Mutating a nanobody against the ribonuclease VapC

A tyrosine on one of the target's helices was the landmark of this site, with two of the nanobody's loops reaching it. The target was ribonuclease VapC from Acidimicrobiia. Every structure and binding change here came from a computer model, and none was observed in an experiment.

Target sequence: MSAWPNCVAMSGDQWFLDASAFIKLLVAEPESEELVRLTDGSPLASSDLLRTEARRAVARQPAYVMRSCDELLAGVHKVRLTPALLDRAGRIPGPGLRSLHAIYVACAEQLGDDLAGFVSYDSRQLAAARELGIRTASPGVL

Starting nanobody: QVQLQESGGGLVQAGGSLRLSCAASGSIFSILNRGWYRQAPGKQREFVAISVYNVTSYAGSVKGRFTISRDNAKNTVYLQMNSLEPEDTAVYYCNVGVGGQEYWGQGTQVTVSA

Backbone model:
């Protein structure tokens, strides 16, 4: 579907994942089953940071995990890190929010109404996203 | 522990088809990664196909001819092999990732005659 120039009420269907959430699709952890259930059939989105962070995170795993990481990354829509986005990330409220987490939140904010939600397991990142009105989820957490 | 059992191998003429199955049993959690590898006599084991989450990837030599799929209710992964060539002759092994651990089946022989 082409992007529309006018405001049309669109239900977002993309799940935005940070690196820790993305890894749970590759390496089974207690949260993985519910995360797969939540996201199955939906498009995935993230930041260009994921290109680096995901691979760094699985570097010590068996070789098939890196192959899986490459294939799954190829199917994720990744928000580019423009100067404007990085400037915005630097201004996101929450003085305890670290730079990389702020960049993910800014990427999610840029996708706007295209999102079903922002999946994270980091409390400061979730709080920052909620302050900006972004729907959040932590599947598999009480 | 996960245990894997391959089946569906056999002898087929060039141009034919086979469907390999790999059933998983034992202490099974969500299976996130599924793969097929093969080893011809005197050669190193080589990658054939992998499925992770909702994406698939194939070795260039089998792309377009082989299809990996799964049935989660039966904990079974499949490899549909079409347009088989003598060069596809090998023992085929399934491989799954569960809980960050890698498990392998015993293998099933596929022989493609000219």
């Amino acid at each position: 579907m082409s992007a529309w120039p006018n405001c049309v009420a669109m239900s977002g269907d993309q799940w935005f994942l940070d690196a820790s959430a993305f890894i749970k699709l590759l390496v089974a952890e207690p949260e993985s089953e519910e995360l797969v259930r939540l996201t199955d059939g939906s498009p995935l989105a993230s930041s260009d940071l994921l290109r680096t962070e995901a691979r760094r995170a699985v570097a010590r795993q068996p070789a098939y995990v890196m192959r899986s990481c490459d294939e799954l990354l190829a199917g994720v829509h990744k928000v580019r890190l423009t100067p404007a986005l990085l400037d915005r990330a630097g201004r996101i409220p929450g003085p305890g929010l670290r730079s990389l987490h702020a960049i993910y939140v800014a990427c999610a904010e840029q996708l706007g109404d295209d999102l079903a939600g922002f999946v994270s397991y980091d409390s400061r990142q979730l709080a920052a996203a909620r302050e900006l009105g972004i729907r959040t989820a932590s599947p598999g957490v009480l | 522990q996960v245990q894997l059992q391959e089946s569906g191998g056999g002898l087929v003429q060039a141009g034919g088809s086979l469907r390999l199955s790999c059933a998983a049993s034992g202490s099974i959690f969500s299976i996130l990664n599924r793969g097929w590898y093969r080893q011809a006599p005197g050669k190193q084991r080589e990658f054939v196909a992998i499925s992770v989450y909702n994406v698939t990837s194939y070795a260039g030599s089998v792309k377009g001819r082989f299809t990996i799929s799964r049935d989660n209710a039966k904990n079974t992964v499949y490899l549909q092999m079409n347009s088989l060539e003598p060069e596809d002759t090998a023992v085929y092994y399934c491989n799954v990732g569960v809980g960050g651990q890698e498990y392998w089946g015993q293998g099933t022989q596929v022989t493609v005659s000219a």

Numbering runs sequentially along each chain, without an antibody scheme. That tyrosine, the target's Tyr64, began a helical stretch that included Arg67, Ser68, Glu71 and Leu72. Nearby lay a hydrophobic strip from Leu25 to Ala28, and a patch around Val36, Thr39 and Leu44. A script chose the mutations, always in the nanobody, and each candidate was built on the current lead and compared with it.

1. In terms of binding, S30A with N54L was a predicted step backward from the starting design. Ser30 in CDR1 had only grazed the target's Ala28 and Glu33, and Asn54 in CDR2 its Leu72. The model could not place this candidate reliably, so the loss of these polar side chains had no clear structural explanation. The starting design stayed the lead.

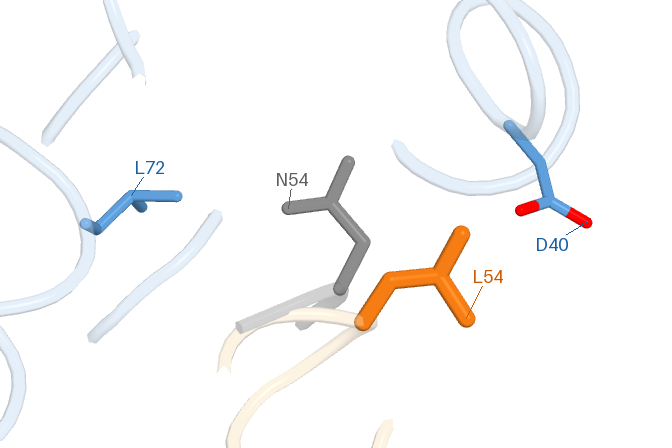
N54L laid onto the earlier design's pose near the target's Asp40 and Leu72, with the old side chain gray, the new one orange and target residues blue. Here and below, any dashes link polar atoms that lie close in one sampled model; a bond that most other predictions lack is treated as absent in the text.

2. The modelled interaction suffered with S57K and G99V, and both were dropped. Ser57 in CDR2 had hydrogen-bonded to the target's Glu71, while Gly99 in CDR3 brushed its Ala28. Lysine beside glutamate looks attractive on paper, but it is much longer than serine, and valine restricts a loop more than glycine does. Without a trustworthy pose, either remained a suspect.

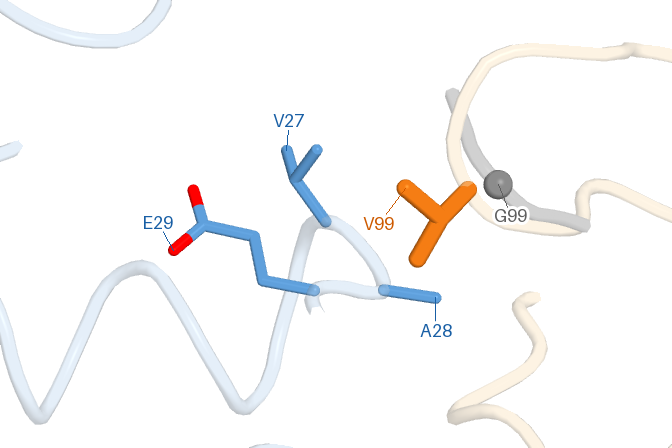
G99V laid onto the earlier design's pose, beside the target's Val27, Ala28 and Glu29.

3. Y53H with G100A was predicted to leave the nanobody better able to bind, and this became the current lead. Tyr53 in CDR2 had lain against the target's Leu25, Val36, Thr39, Leu44 and Leu72. The smaller histidine kept Leu25 and Thr39, including the hydrogen bond to the threonine side chain, but lost the one to its backbone. Ala100 in CDR3 made only glancing contact, as glycine had.

Elsewhere, the nanobody's Val52 reached Leu72, its framework Arg70 formed a salt bridge with Asp40, and its Gly99 backbone hydrogen-bonded to Tyr64, although its Asn33 lost a bond to the Leu26 backbone. Perhaps the smaller ring let the nanobody settle better, but neither mutation was tested alone.

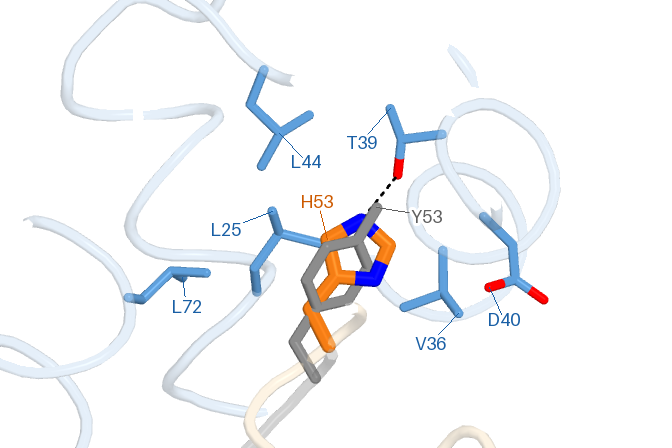
Y53H among the target's Leu25, Val36, Thr39, Asp40, Leu44 and Leu72.

4. Predicted binding after N33T improved, and the mutation was kept. Asn33 in CDR1 had touched the target's Tyr64 and hydrogen-bonded to its Ser68. Threonine did both and also nestled against Ser68. Its short, branched side chain offers a hydroxyl and a methyl group together, which probably suited a spot between a serine and an aromatic ring.

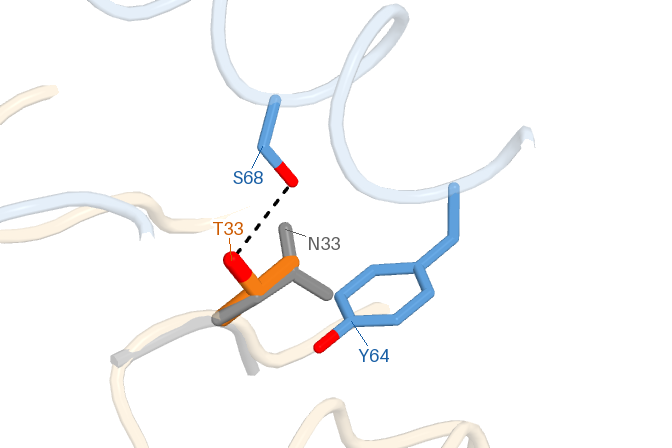
N33T beside the target's Tyr64 and Ser68.

5. The way I read the prediction, F29S with E102L was a gain for binding, and both were carried forward. Phe29 in CDR1 had touched the target's Glu33, whereas serine made no lasting contact. Glu102 in CDR3 had rested against Tyr64 and, in the current lead, formed a salt bridge with Arg67. Leucine gave up the bridge and kept the ring contact, while the nanobody's Phe47 met Arg67 and its His53 met Asp40. A nonpolar neighbor may suit Tyr64 better, though removing the phenylalanine could also have helped.

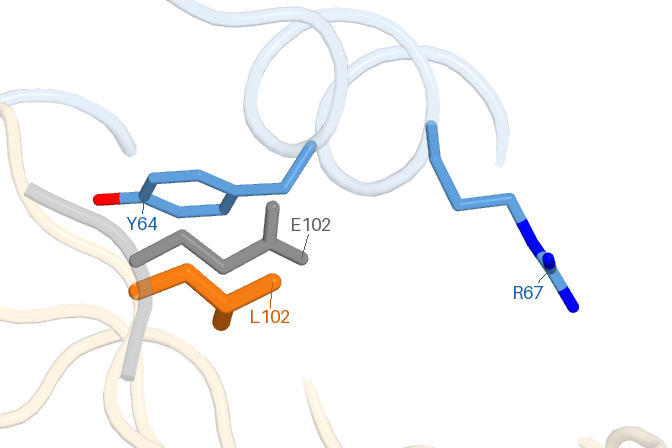
E102L with the target's Tyr64 and Arg67.

6. For I31V with A100G, we'd expect weaker binding than the current lead's, and the pair was discarded. Neither isoleucine nor valine at CDR1 position 31 held on to the target, and position 100 skimmed its Pro62 and Tyr64 either way. The losses lay elsewhere: the nanobody's His53 left Asp40, its Val55 left Gly75, and its Gly99 backbone lost the bond to Tyr64. That suggested an indirect effect on how the loops sat.

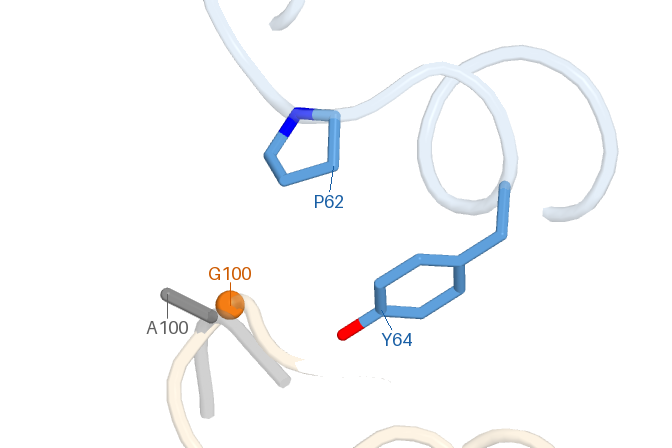
A100G near the target's Pro62 and Tyr64.

7. In terms of predicted binding, T33N with A100G was a large step backward, so the lead stood. Asn33 still hydrogen-bonded to the target's Ser68 but lacked threonine's snug fit against it. The nanobody's His53 traded Asp40 for Leu44, and the bond from Gly99 to Tyr64 disappeared again. Since N33T had helped on its own, undoing it probably contributed.

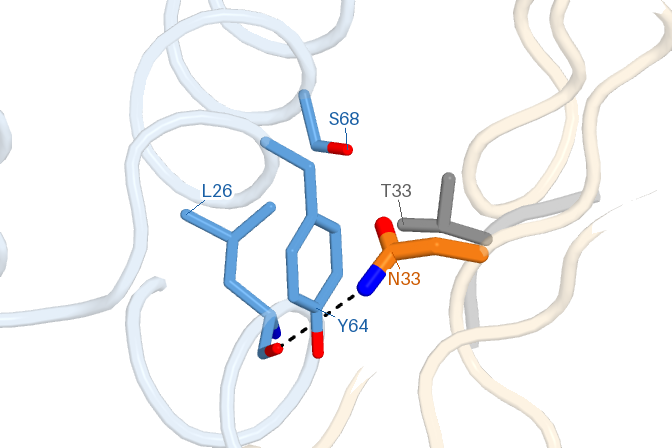
T33N with the target's Leu26, Tyr64 and Ser68.

8. The computed interaction was essentially unaffected by L32V with A100G, and the lead was retained. Leu32 in CDR1 had covered the target's strip from Leu25 to Ala28, which the shorter valine did not reach. The nanobody's Ser30 picked up Glu33 and Val36, perhaps compensating, while the His53 contact with Asp40 and the Gly99 bond to Tyr64 were lost. This also suggested that A100G was not enough by itself to explain the preceding setbacks.

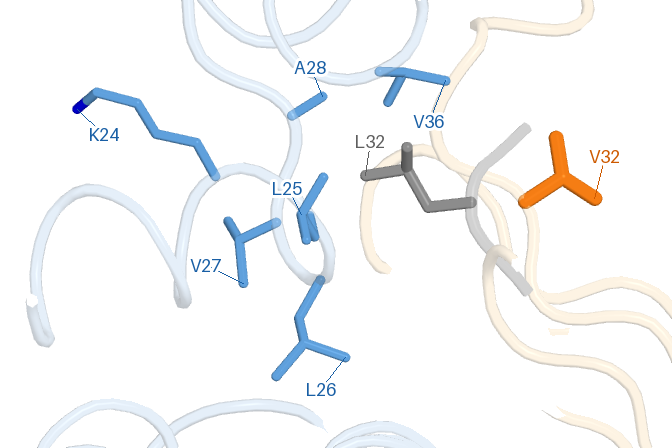
L32V by the target's Lys24 to Ala28 stretch and Val36.

9. N54F with A100F was predicted to leave the nanobody far less able to bind, and was rejected. In the current lead, Asn54 hydrogen-bonded to the backbone of the target's Ser42. Phenylalanine cannot do that, and leaned on Leu44 instead. Phe100 pressed against Val27, Gln61 and Pro62, but the nanobody's Thr33 loosened against Ser68 and its Arg70 lost the salt bridge with Asp40. The rings seemed to buy new surface at the cost of more valuable interactions.

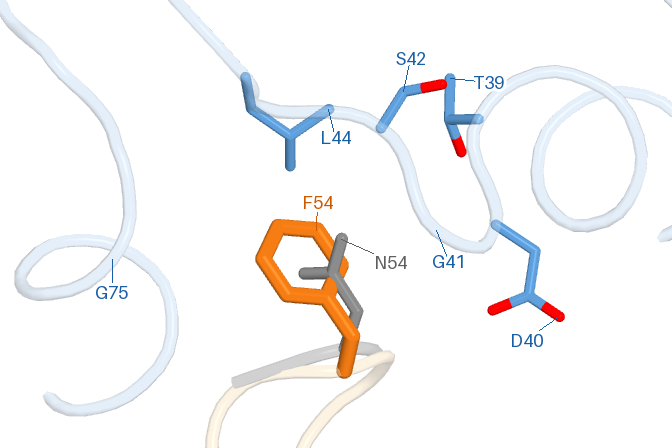
N54F by the target's Thr39 to Ser42 stretch, Leu44 and Gly75.

10. Modelled binding after L32Y with V52A was sharply reduced, and neither was kept. Leu32 had lain along the target's hydrophobic strip, and Val52 in CDR2 against its Ser68 and Leu72. Tyrosine might have crowded the former site and alanine underfilled the latter, but no dependable pose emerged to check either idea.

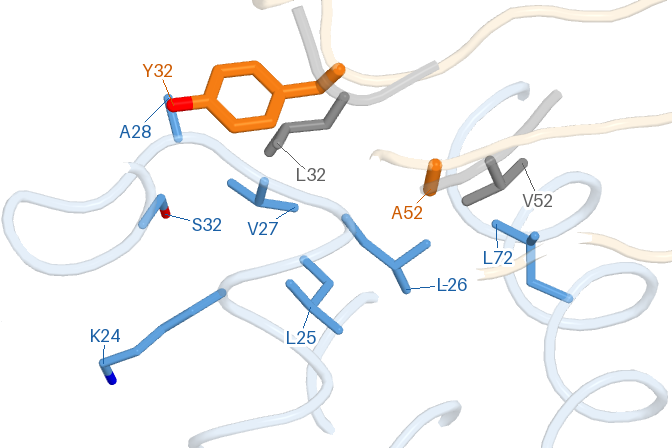
L32Y and V52A with the target's Lys24 to Ala28 stretch, Ser32 and Leu72.

11. As I read the model, N54E with V55P was a heavy loss for binding, leaving the lead in place. Asn54 had bonded to the target's Ser42 backbone, and Val55 had rested on its Leu72 and Gly75. Glutamate would bring negative charge near Asp40, and proline could distort the CDR2 turn. The pose was too uncertain to take those explanations further.

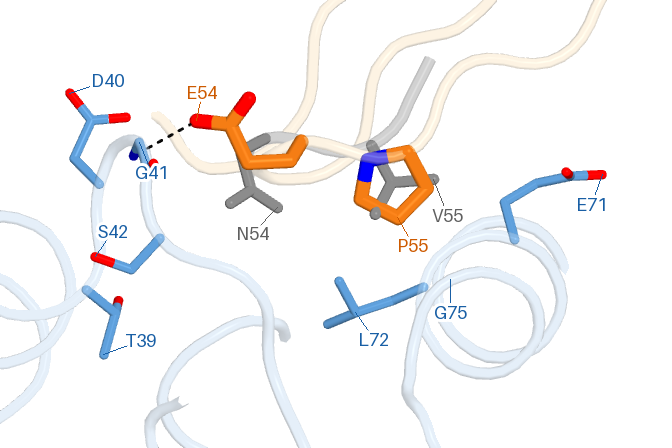
N54E and V55P near the target's Thr39 to Ser42 stretch, Glu71, Leu72 and Gly75.

12. For L32N with T33L, we'd expect binding to be weaker than the current lead's, and both were dropped. Asn32 exchanged leucine's broad nonpolar contact for a hydrogen bond to the target's Leu26 backbone. Leu33 still touched Tyr64 and Ser68 but had no hydroxyl to bond with the serine. New contacts from the nanobody's Ile50 to Arg67 and His53 to Leu72 apparently did not cover the cost.

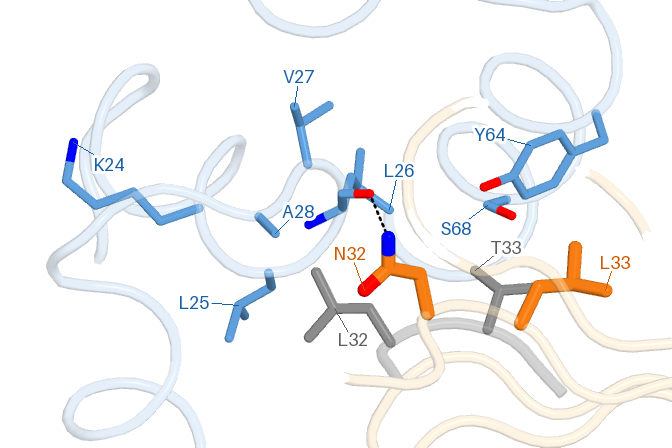
L32N and T33L with the target's Lys24 to Ala28 stretch, Tyr64 and Ser68.

13. In terms of binding, G99N with A100G was a predicted improvement, and became the current lead. The backbone hydrogen bond to the target's Tyr64 moved from position 99 to Gly100, while Asn99 only brushed Ala28 and Tyr64. The nanobody's His53 gained Leu72, and its Phe47 left Arg67. Earlier candidates carrying A100G had lost the Gly99 bond, so asparagine may have helped CDR3 adopt a shape in which Gly100 could supply a replacement.

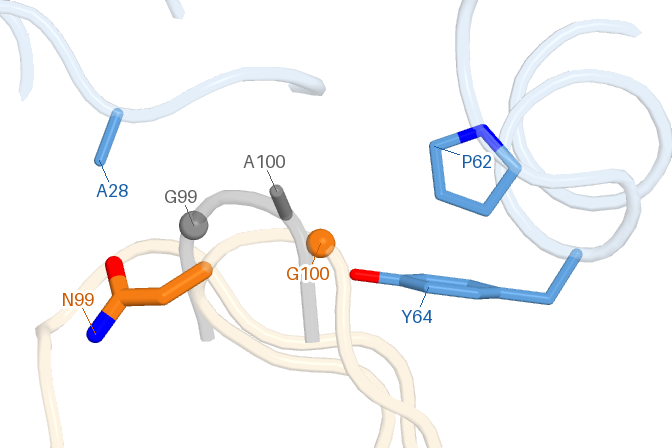
A100G and G99N with the target's Ala28, Pro62 and Tyr64.

14. The predicted interaction was unaffected by L32V alone, so leucine stayed. In the new lead, the nanobody's Ile31 had taken over the target's hydrophobic strip, and neither leucine nor valine at position 32 made persistent contact. That plausibly explained the tolerance. The nanobody's Phe47 returned to Arg67 without evident benefit.

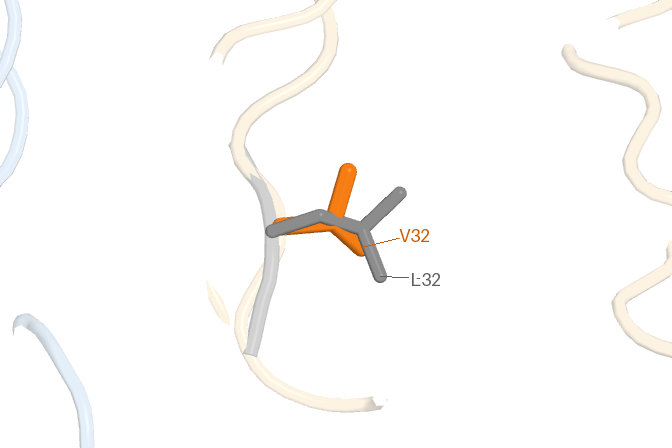
L32V, with no target residue close enough to be drawn.

15. S30T with L102F was expected to leave the nanobody much less able to bind, and was set aside. Thr30 sat more firmly against the target's Glu33 than serine had, and Phe102 added Val65 to the existing Tyr64 contact. However, the pose shifted, and the nanobody's Leu32 displaced its Ile31 from Leu25, Leu26 and Val27. The added bulk may have pushed the interface out of its better arrangement.

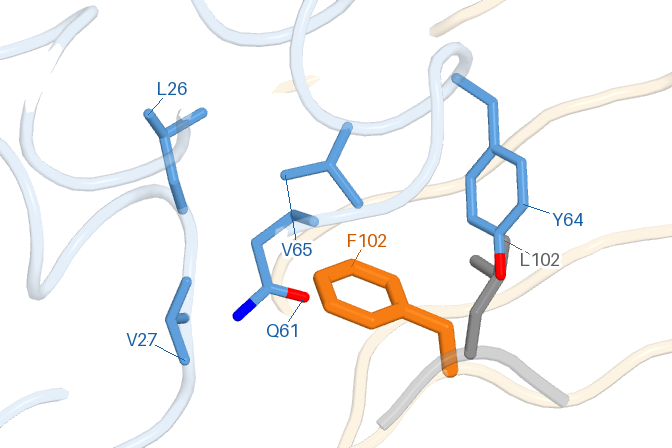
L102F, with the old binder laid onto the new pose, near the target's Leu26, Val27, Gln61, Tyr64 and Val65.

16. Computed binding after V52Y was greatly reduced, and valine was retained. Val52 had fitted against the target's Ser68 and Leu72, and with tyrosine there the model found no convincing pose. The likeliest reading was that a large ring could not fit so close to the helix.

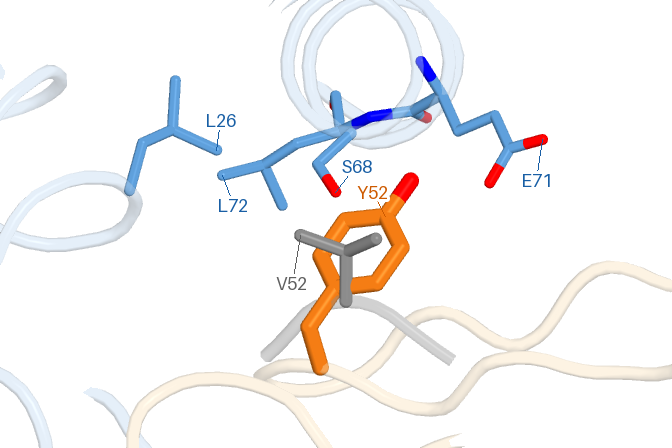
V52Y near the target's Leu26, Ser68, Glu71 and Leu72.

The best design overall was candidate 13, which carried F29S, N33T, Y53H, G99N and E102L, with position 100 back at glycine. Its interface was modelled with confidence, and it was predicted to bind far better than the starting nanobody.

Final sequence: QVQLQESGGGLVQAGGSLRLSCAASGSISSILTRGWYRQAPGKQREFVAISVHNVTSYAGSVKGRFTISRDNAKNTVYLQMNSLEPEDTAVYYCNVGVNGQLYWGQGTQVTVSA

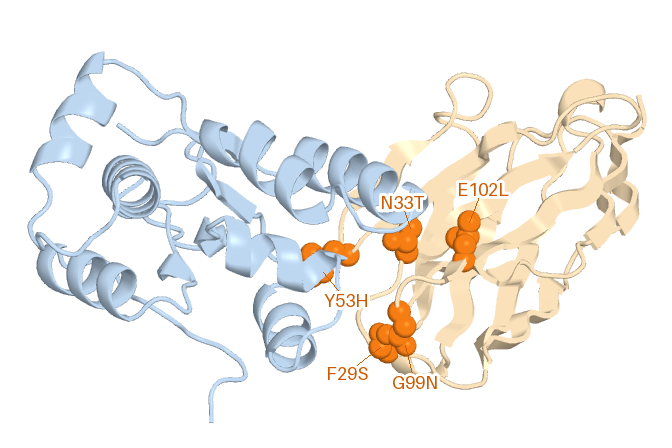
The whole final complex, with the target pale blue, the binder pale orange and side chains that differ from the start as orange spheres.

For this target, the predictions favored compact side chains and well-placed hydrogen bonds. The target's Tyr64 was best served by backbone bonds from the nanobody's Val98 and Gly100, with Leu102 alongside. Threonine at position 33 both fitted against Ser68 and bonded to it. The strip from Leu25 to Ala28 took an aliphatic partner, ultimately Ile31, leaving position 32 tolerant of valine.

In CDR2, the favored arrangement put small hydrophobic residues, Val52 and Val55, against the target's Leu72, with His53 bonding to Thr39, Asn54 to the Ser42 backbone and Ser57 to Glu71. The framework's Arg70 paired with Asp40.

The clearest thing to avoid was a large aromatic at position 52. Candidates with new rings at 32, 54, 100 or 102, lysine at 57, proline at 55, or any replacement of Asn54 or Thr33 also had weaker predicted binding, though each of those mutations came paired with another. Extra contact was not a reliable guide, and the predictions favored preserving the pose and its hydrogen bonds over adding bulk.